# Fitting a Helical Minibinder to a Histidine Kinase

Let's begin with a tyrosine. It sits just after a proline, on a loop of our target, a histidine kinase from Bacillota. Beside it lies a hydrophobic helix face bordered by acidic residues.

The target: MARILIAEDEEVLRMLMVDTLEDEGHELDEAADGEEAINSIMENDYDLILLDHMMPLYTGLEVIEKIRKSPDKGMVKIMMVSAKSQQADKDLVLKSGADYFIAKPYSPAELVQRIEDILNEEN

The starting minibinder, 65 residues long: QLPPVDLKKLKRELSDEAFRAFLRREFYAYVAIKLEKGEMTPDEAEDLSADFRSFIRFLEEKARQ

Predicted starting complex, target first:
């Protein structure tokens, strides 16, 4: 069981992701934009953050920059979800401070497996 | 757009068909609004729609188990 934050602007897709991951036994919180994501991360202890690259108010990159400067939360595991060009987005993720990456479009099974692999790395 | 929604509660209270119909209506309304406002490109809309369809298919497959 892990506590996971999902930061995704699109409400239906966000609910679908939450439903999928809760069925796997995780505890999910939601954020609809980068400001909500930052506030939740600063106020809570998450095992993993899923950040959509394209969010209103703050991009995923801007969220990562803010979080990495935090003395308490700067080490939280972050997976960035990219919408487009795989190579350019991978390079951007490596420079941004995200720990993990998954490219859109992805299957729900791929998402579930990627998260399980990440959560099992340090156990 | 949606009130605070417990997805588990909706899934339990609606038939599978009604639940998927609800999700489809809300999703494509969102996409249509974003396209109309110029806040989403057609390519972005297609990528997001593909993700949505994959999740719907996943739910359908789990329901058949």
């Amino acid at each position: 069981m892990a506590r996971i934050l999902i930061a995704e602007d699109e409400e239906v897709l966000r609910m679908l992701m939450v439903d999928t991951l809760e069925d796997e036994g995780h505890e999910l919180d939601e954020a609809a934009d980068g400001e909500e994501a930052i506030n939740s991360i600063m106020e809570n202890d998450y095992d993993l953050i899923l950040l959509d690259h394209m969010m209103p108010l703050y991009t995923g990159l801007e969220v990562i920059e803010k979080i990495r400067k935090s003395p308490d939360k700067g080490m939280v595991k972050i997976m960035m979800v990219s919408a487009k060009s795989q190579q350019a987005d991978k390079d951007l993720v490596l420079k941004s401070g995200a720990d993990y990456f998954i490219a859109k479009p992805y299957s729900p099974a791929e998402l579930v497996q990627r998260i399980e692999d990440i959560l099992n790395e340090e156990n | 757009q949606l009130p605070p929604v417990d997805l588990k509660k909706l899934k339990r209270e609606l038939s599978d068909e009604a639940f998927r119909a609800f999700l489809r209506r809300e999703f494509y309304a969102y996409v249509a609004i974003k396209l109309e406002k110029g806040e989403m490109t057609p390519d972005e809309a297609e990528d997001l729609s593909a993700d949505f369809r994959s999740f719907i298919r996943f739910l359908e497959e789990k329901a058949r188990q």

That tyrosine is Tyr106. The binder's third helix lay against it, while the first two helices reached the target between Asp9 and Asp19. All the structures and binding effects here were computed, not measured. Each trial was compared with the best design so far, which I'll call the template.

## K34L

Lys34, on the binder's second helix, formed a salt bridge with target Asp9. Here K34L lowered predicted binding, and the template stayed. The variant could not be placed reliably, but leucine cannot pair with a carboxylate, so the missing charge was a plausible cause.

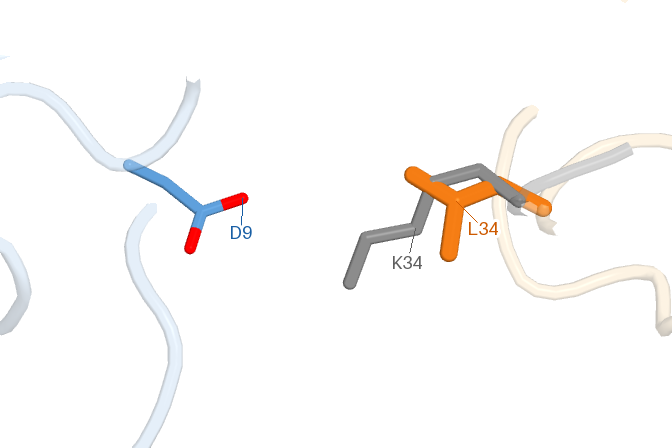
K34L laid onto the template's pose near target Asp9, with the old side chain gray, the new one orange and target residues blue. In every panel, a dashed line is a polar contact in that particular model; the text follows the consensus of the predictions, so the two can differ.

## D51T

On the third helix, binder Asp51 rested against target Pro105 and hydrogen-bonded to the Tyr106 backbone. Predicted binding after D51T improved greatly, and this became the template. Threonine kept the hydrogen bond and nestled against target Leu13 and Tyr106, while binder Asp47 and Ser54 gained loop contacts. A neutral, methyl-bearing side chain probably suited these hydrophobic neighbors better than a charge did.

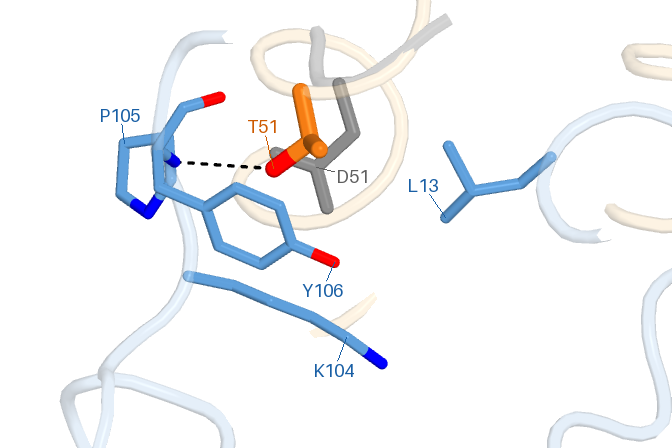
D51T with target Leu13, Lys104, Pro105 and Tyr106.

## L59A

Farther along that helix, binder Leu59 leaned on target Leu16. L59A was likely a wash for predicted binding and was not kept. Alanine made no lasting contact, but binder Phe55 now reached target Leu111, perhaps compensating.

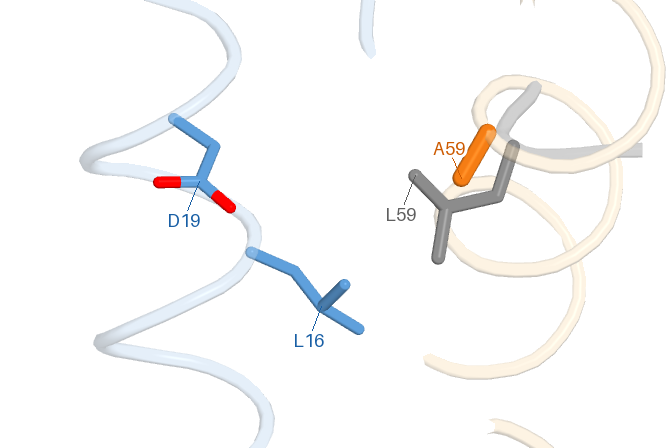
L59A with target Leu16 and Asp19.

## S54N+F55R

Binder Ser54 hydrogen-bonded to the target's Tyr106 backbone, while its neighbor Phe55 lay among target Leu13, Leu16, Met17, Tyr106, Ser107 and Pro108. Here S54N+F55R sharply lowered predicted binding, so the template stood. No dependable pose emerged. Burying arginine's charge in that hydrophobic patch seemed the likelier problem, though the trial did not separate the mutations.

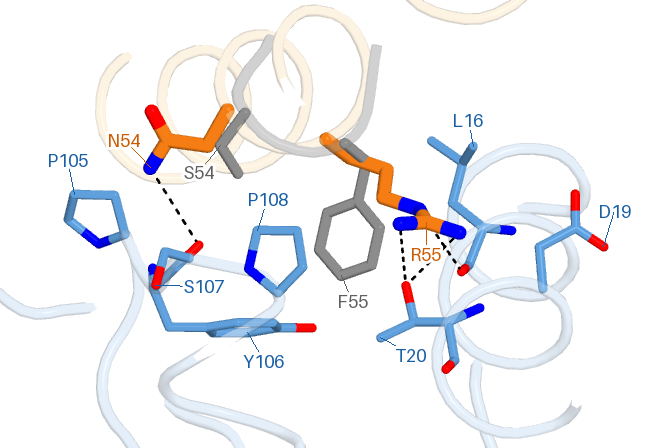
S54N+F55R with target Leu16, Thr20, Tyr106, Pro108 and their neighbors.

## E26R

Back on the second helix, binder Glu26 only grazed target Val12. Modelled binding after E26R rose substantially, and the mutation joined the template. Arginine formed a salt bridge with target Glu11 and lay against Val12. Reversing the charge presumably turned repulsion into attraction at this acidic edge.

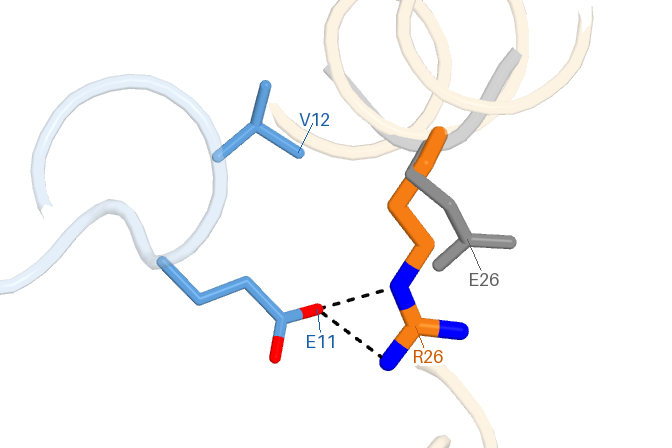
E26R with target Glu11 and Val12.

## S54L+L59A

Binder Ser54 touched target Ser107 and bonded to the Tyr106 backbone, while binder Leu59 met target Leu16. S54L+L59A was predicted to be an improvement, and both were carried forward.

Leu54 packed against target Ser107, and Ala59 merely brushed Leu16. Binder Ile56 gained contact with target Leu16, and Phe55 with target Leu111. The new packing apparently outweighed the loss of hydrogen bonds from positions 51 and 54 to Tyr106. L59A alone had been neutral on an earlier template, which pointed toward S54L, although the two may have cooperated.

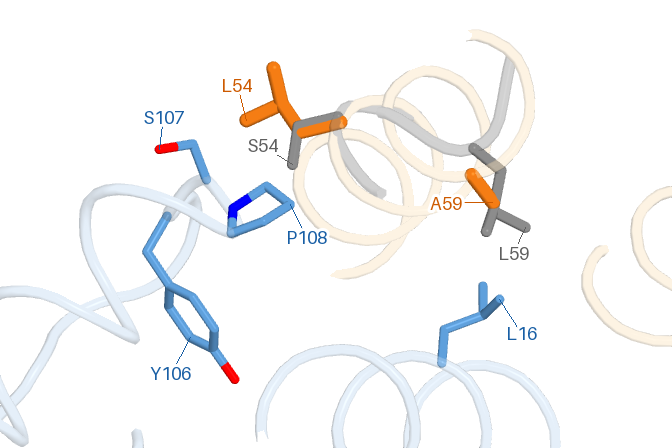
S54L+L59A with target Leu16, Tyr106, Ser107 and Pro108.

## F27W

Phe27, on the binder's second helix, sat against target Glu10 and Val12. Here F27W cut predicted binding severely and was dropped. Tryptophan touched the same residues, but binder Tyr30 and Lys34 both lost hold of target Asp9. The larger ring may have nudged the helix out of position.

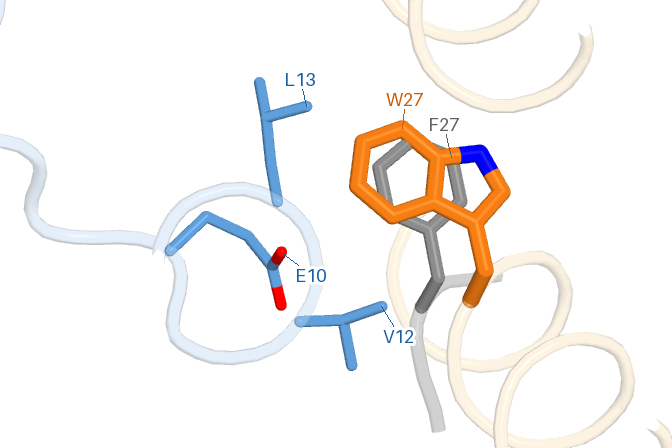
F27W with target Glu10, Val12 and Leu13.

## D43T

Asp43, early in the binder's third helix, had no consistent partner on the target. Computed binding after D43T was essentially unchanged, and the template stayed. Threonine found no partner either, suggesting that this position lay outside the working interface.

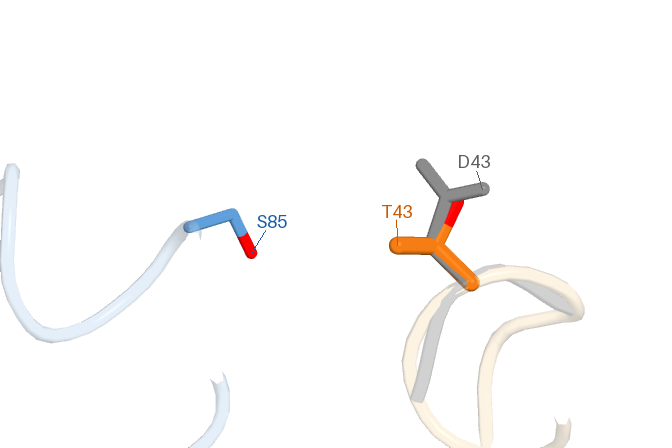
D43T with target Ser85.

## E44L+D47Y

Nearby, binder Glu44 hydrogen-bonded to target Gln86. Binder Asp47 bonded to the target's Lys84 backbone and touched Lys104 and Pro105. E44L+D47Y was a large predicted setback, and neither was kept. Leu44 only skimmed target Glu10, while Tyr47 retained the packing without the bond. Lost hydrogen bonds or added bulk could have been responsible, but neither mutation was tested alone.

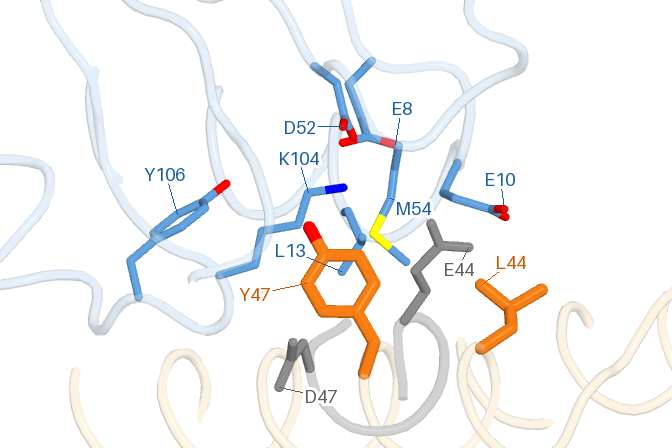
E44L+D47Y with target Glu10, Leu13, Lys104, Tyr106 and their neighbors.

## E44S

This trial changed only binder Glu44, the partner of target Gln86. Here E44S held predicted binding steady, and the template remained. Serine made just a glancing contact with target Ala83, so the Gln86 bond looked dispensable, and its loss alone probably did not explain the preceding result.

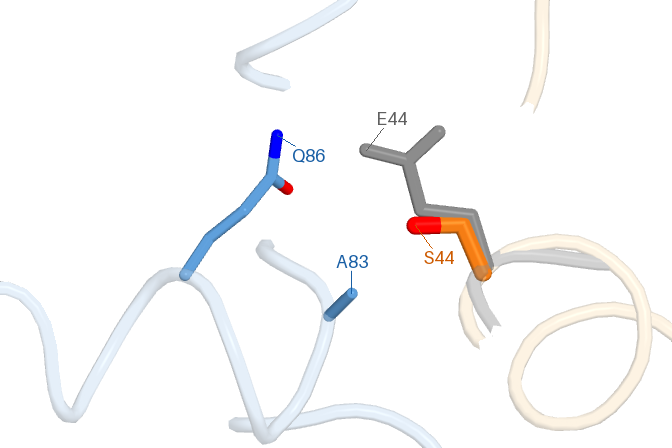
E44S with target Ala83 and Gln86.

## R26H

Binder Arg26, you'll recall, paired with target Glu11 and lay against Val12. Expected binding after R26H was reduced, so arginine stayed. Histidine still touched Val12 but offered Glu11 a hydrogen bond in place of a salt bridge. Being shorter and mostly uncharged, it was presumably a poorer match for the acid.

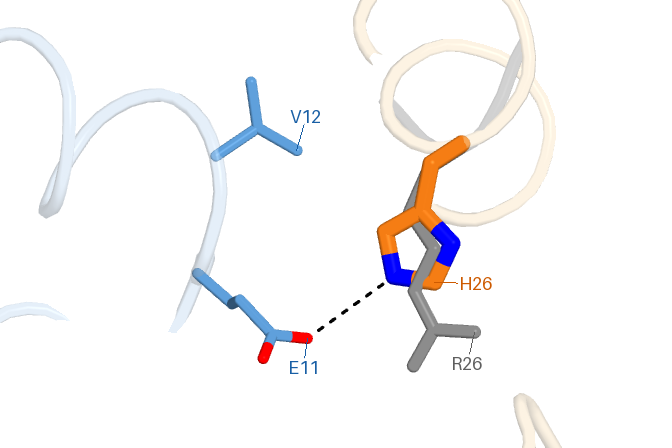
R26H with target Glu11 and Val12.

## L54H

Binder Leu54 rested on Ser107 in the target's loop. L54H came out about even in the predictions and was not adopted. Histidine touched both Tyr106 and Ser107, and binder Thr51 regained its bond to the Tyr106 backbone. This spot seemed to accept a sizable side chain whether polar or hydrophobic.

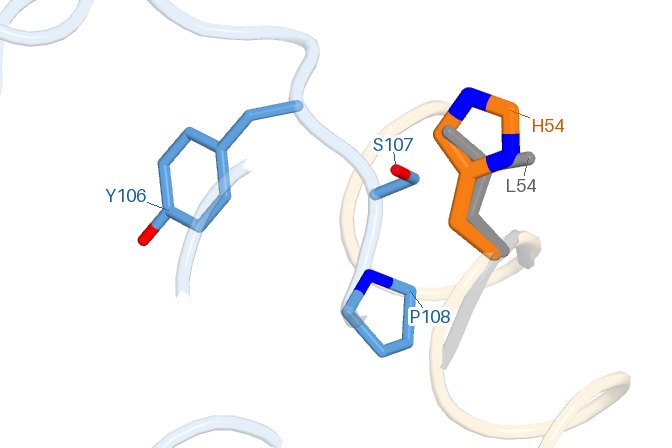
L54H with target Tyr106, Ser107 and Pro108.

## F27M

Now return to binder Phe27, against target Glu10 and Val12. Here F27M weakened modelled binding and was set aside. Methionine kept both contacts, but binder Lys34 lost its bridge to target Asp9, and binder Leu48 left target Lys104. As with tryptophan, the effects spread, suggesting that phenylalanine's shape helped seat the binder.

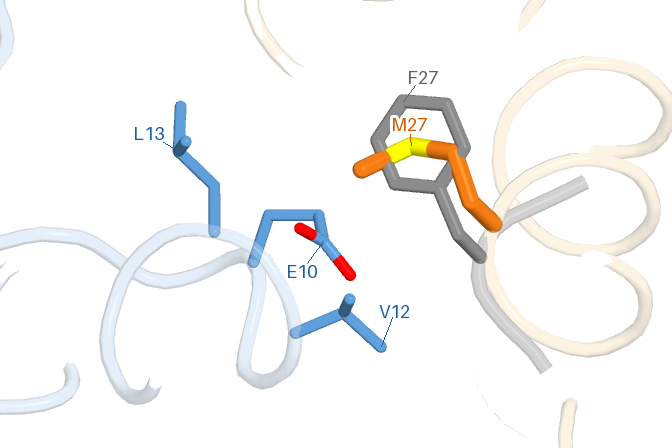
F27M with target Glu10, Val12 and Leu13.

## Y30N

One turn along, binder Tyr30 hydrogen-bonded to target Asp9 and packed against Asp9 and Glu10. Predicted binding after Y30N was about the same, leaving the template in place. Asparagine bonded to target Glu10 and Glu11 instead, possibly an even exchange.

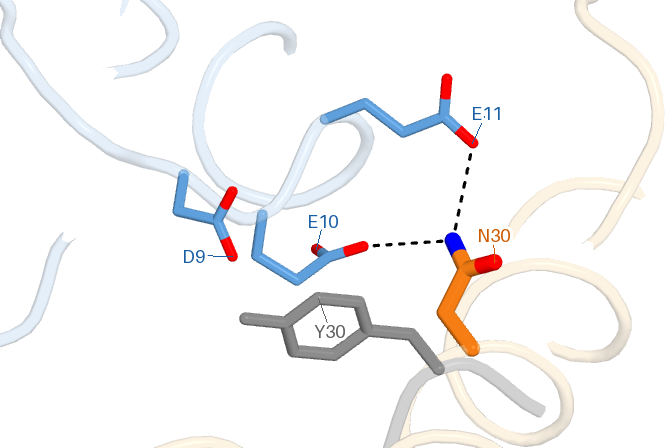
Y30N with target Asp9, Glu10 and Glu11.

## F58H+K62T

Near the binder's C-terminus, Phe58 touched target Pro108, and Lys62 formed a salt bridge with target Asp23. F58H+K62T was computed to be a wash and was not retained. Histidine preserved the proline contact, while threonine had no stable partner. Perhaps either ring sufficed, and an outlying salt bridge added little.

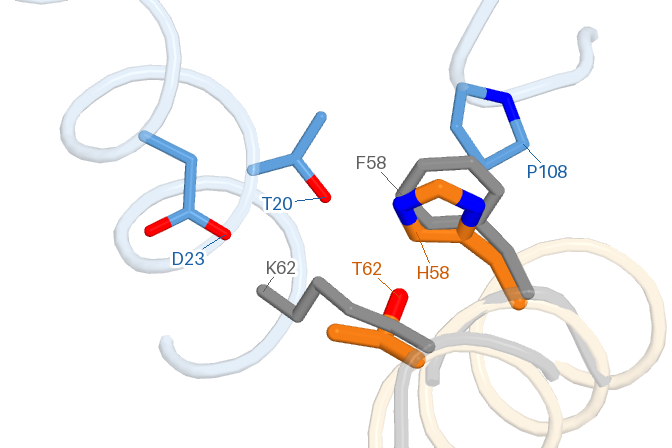
F58H+K62T with target Thr20, Asp23 and Pro108.

## Y30S

This mutation removed the ring that binder Tyr30 laid against target Asp9 and Glu10. Here Y30S kept predicted binding level, and the template stood. Serine scarcely reached Glu10. As with asparagine, binder Lys11 replaced Leu23 against target Met15. Together, these variants suggested that the tyrosine's contacts were not essential.

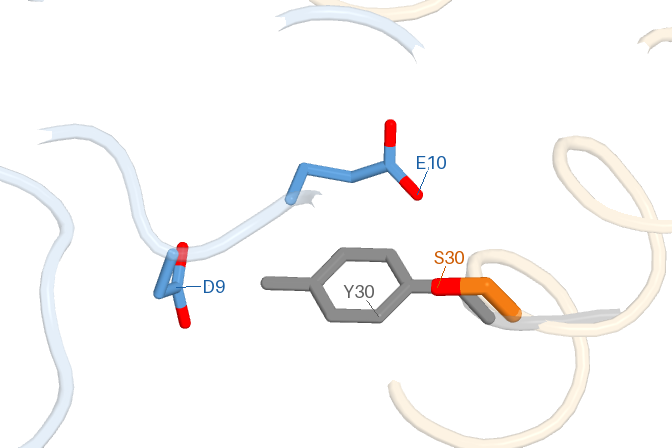
Y30S with target Asp9 and Glu10.

## D51T+E26R+S54L+L59A

The best design overall carried these four mutations. It was predicted to bind far better than the start, and its interface was modelled with confidence.

Its sequence: QLPPVDLKKLKRELSDEAFRAFLRRRFYAYVAIKLEKGEMTPDEAEDLSATFRLFIRFAEEKARQ

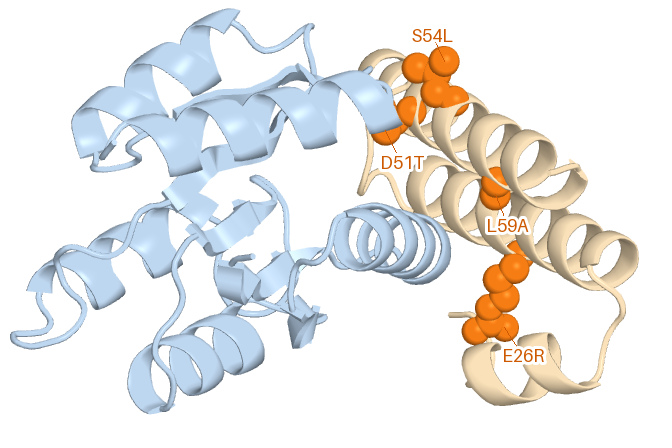
The whole complex, with the target pale blue, the binder pale orange and the side chains of D51T+E26R+S54L+L59A as orange spheres.

So what did this target want? At the center, the predictions favored uncharged packing: binder Thr51 against target Leu13 and Tyr106, Phe55 in the hydrophobic patch, and leucine or histidine at 54 beside the loop. Binder Phe52 and Ile56 covered target Leu16, though neither was varied.

Along the acidic edge, they favored positive charges, with binder Arg26 facing target Glu11 and binder Lys34 facing target Asp9. Between those two, position 27 did best as phenylalanine. Binder positions 30, 43, 58, 59 and 62 tolerated the replacements tried, and 44 accepted serine.

The predictions argued against acids at binder positions 26 and 51, giving up the charge at 26 or 34, and tryptophan or methionine at 27. They also disfavored S54N+F55R and E44L+D47Y, each judged only as a pair.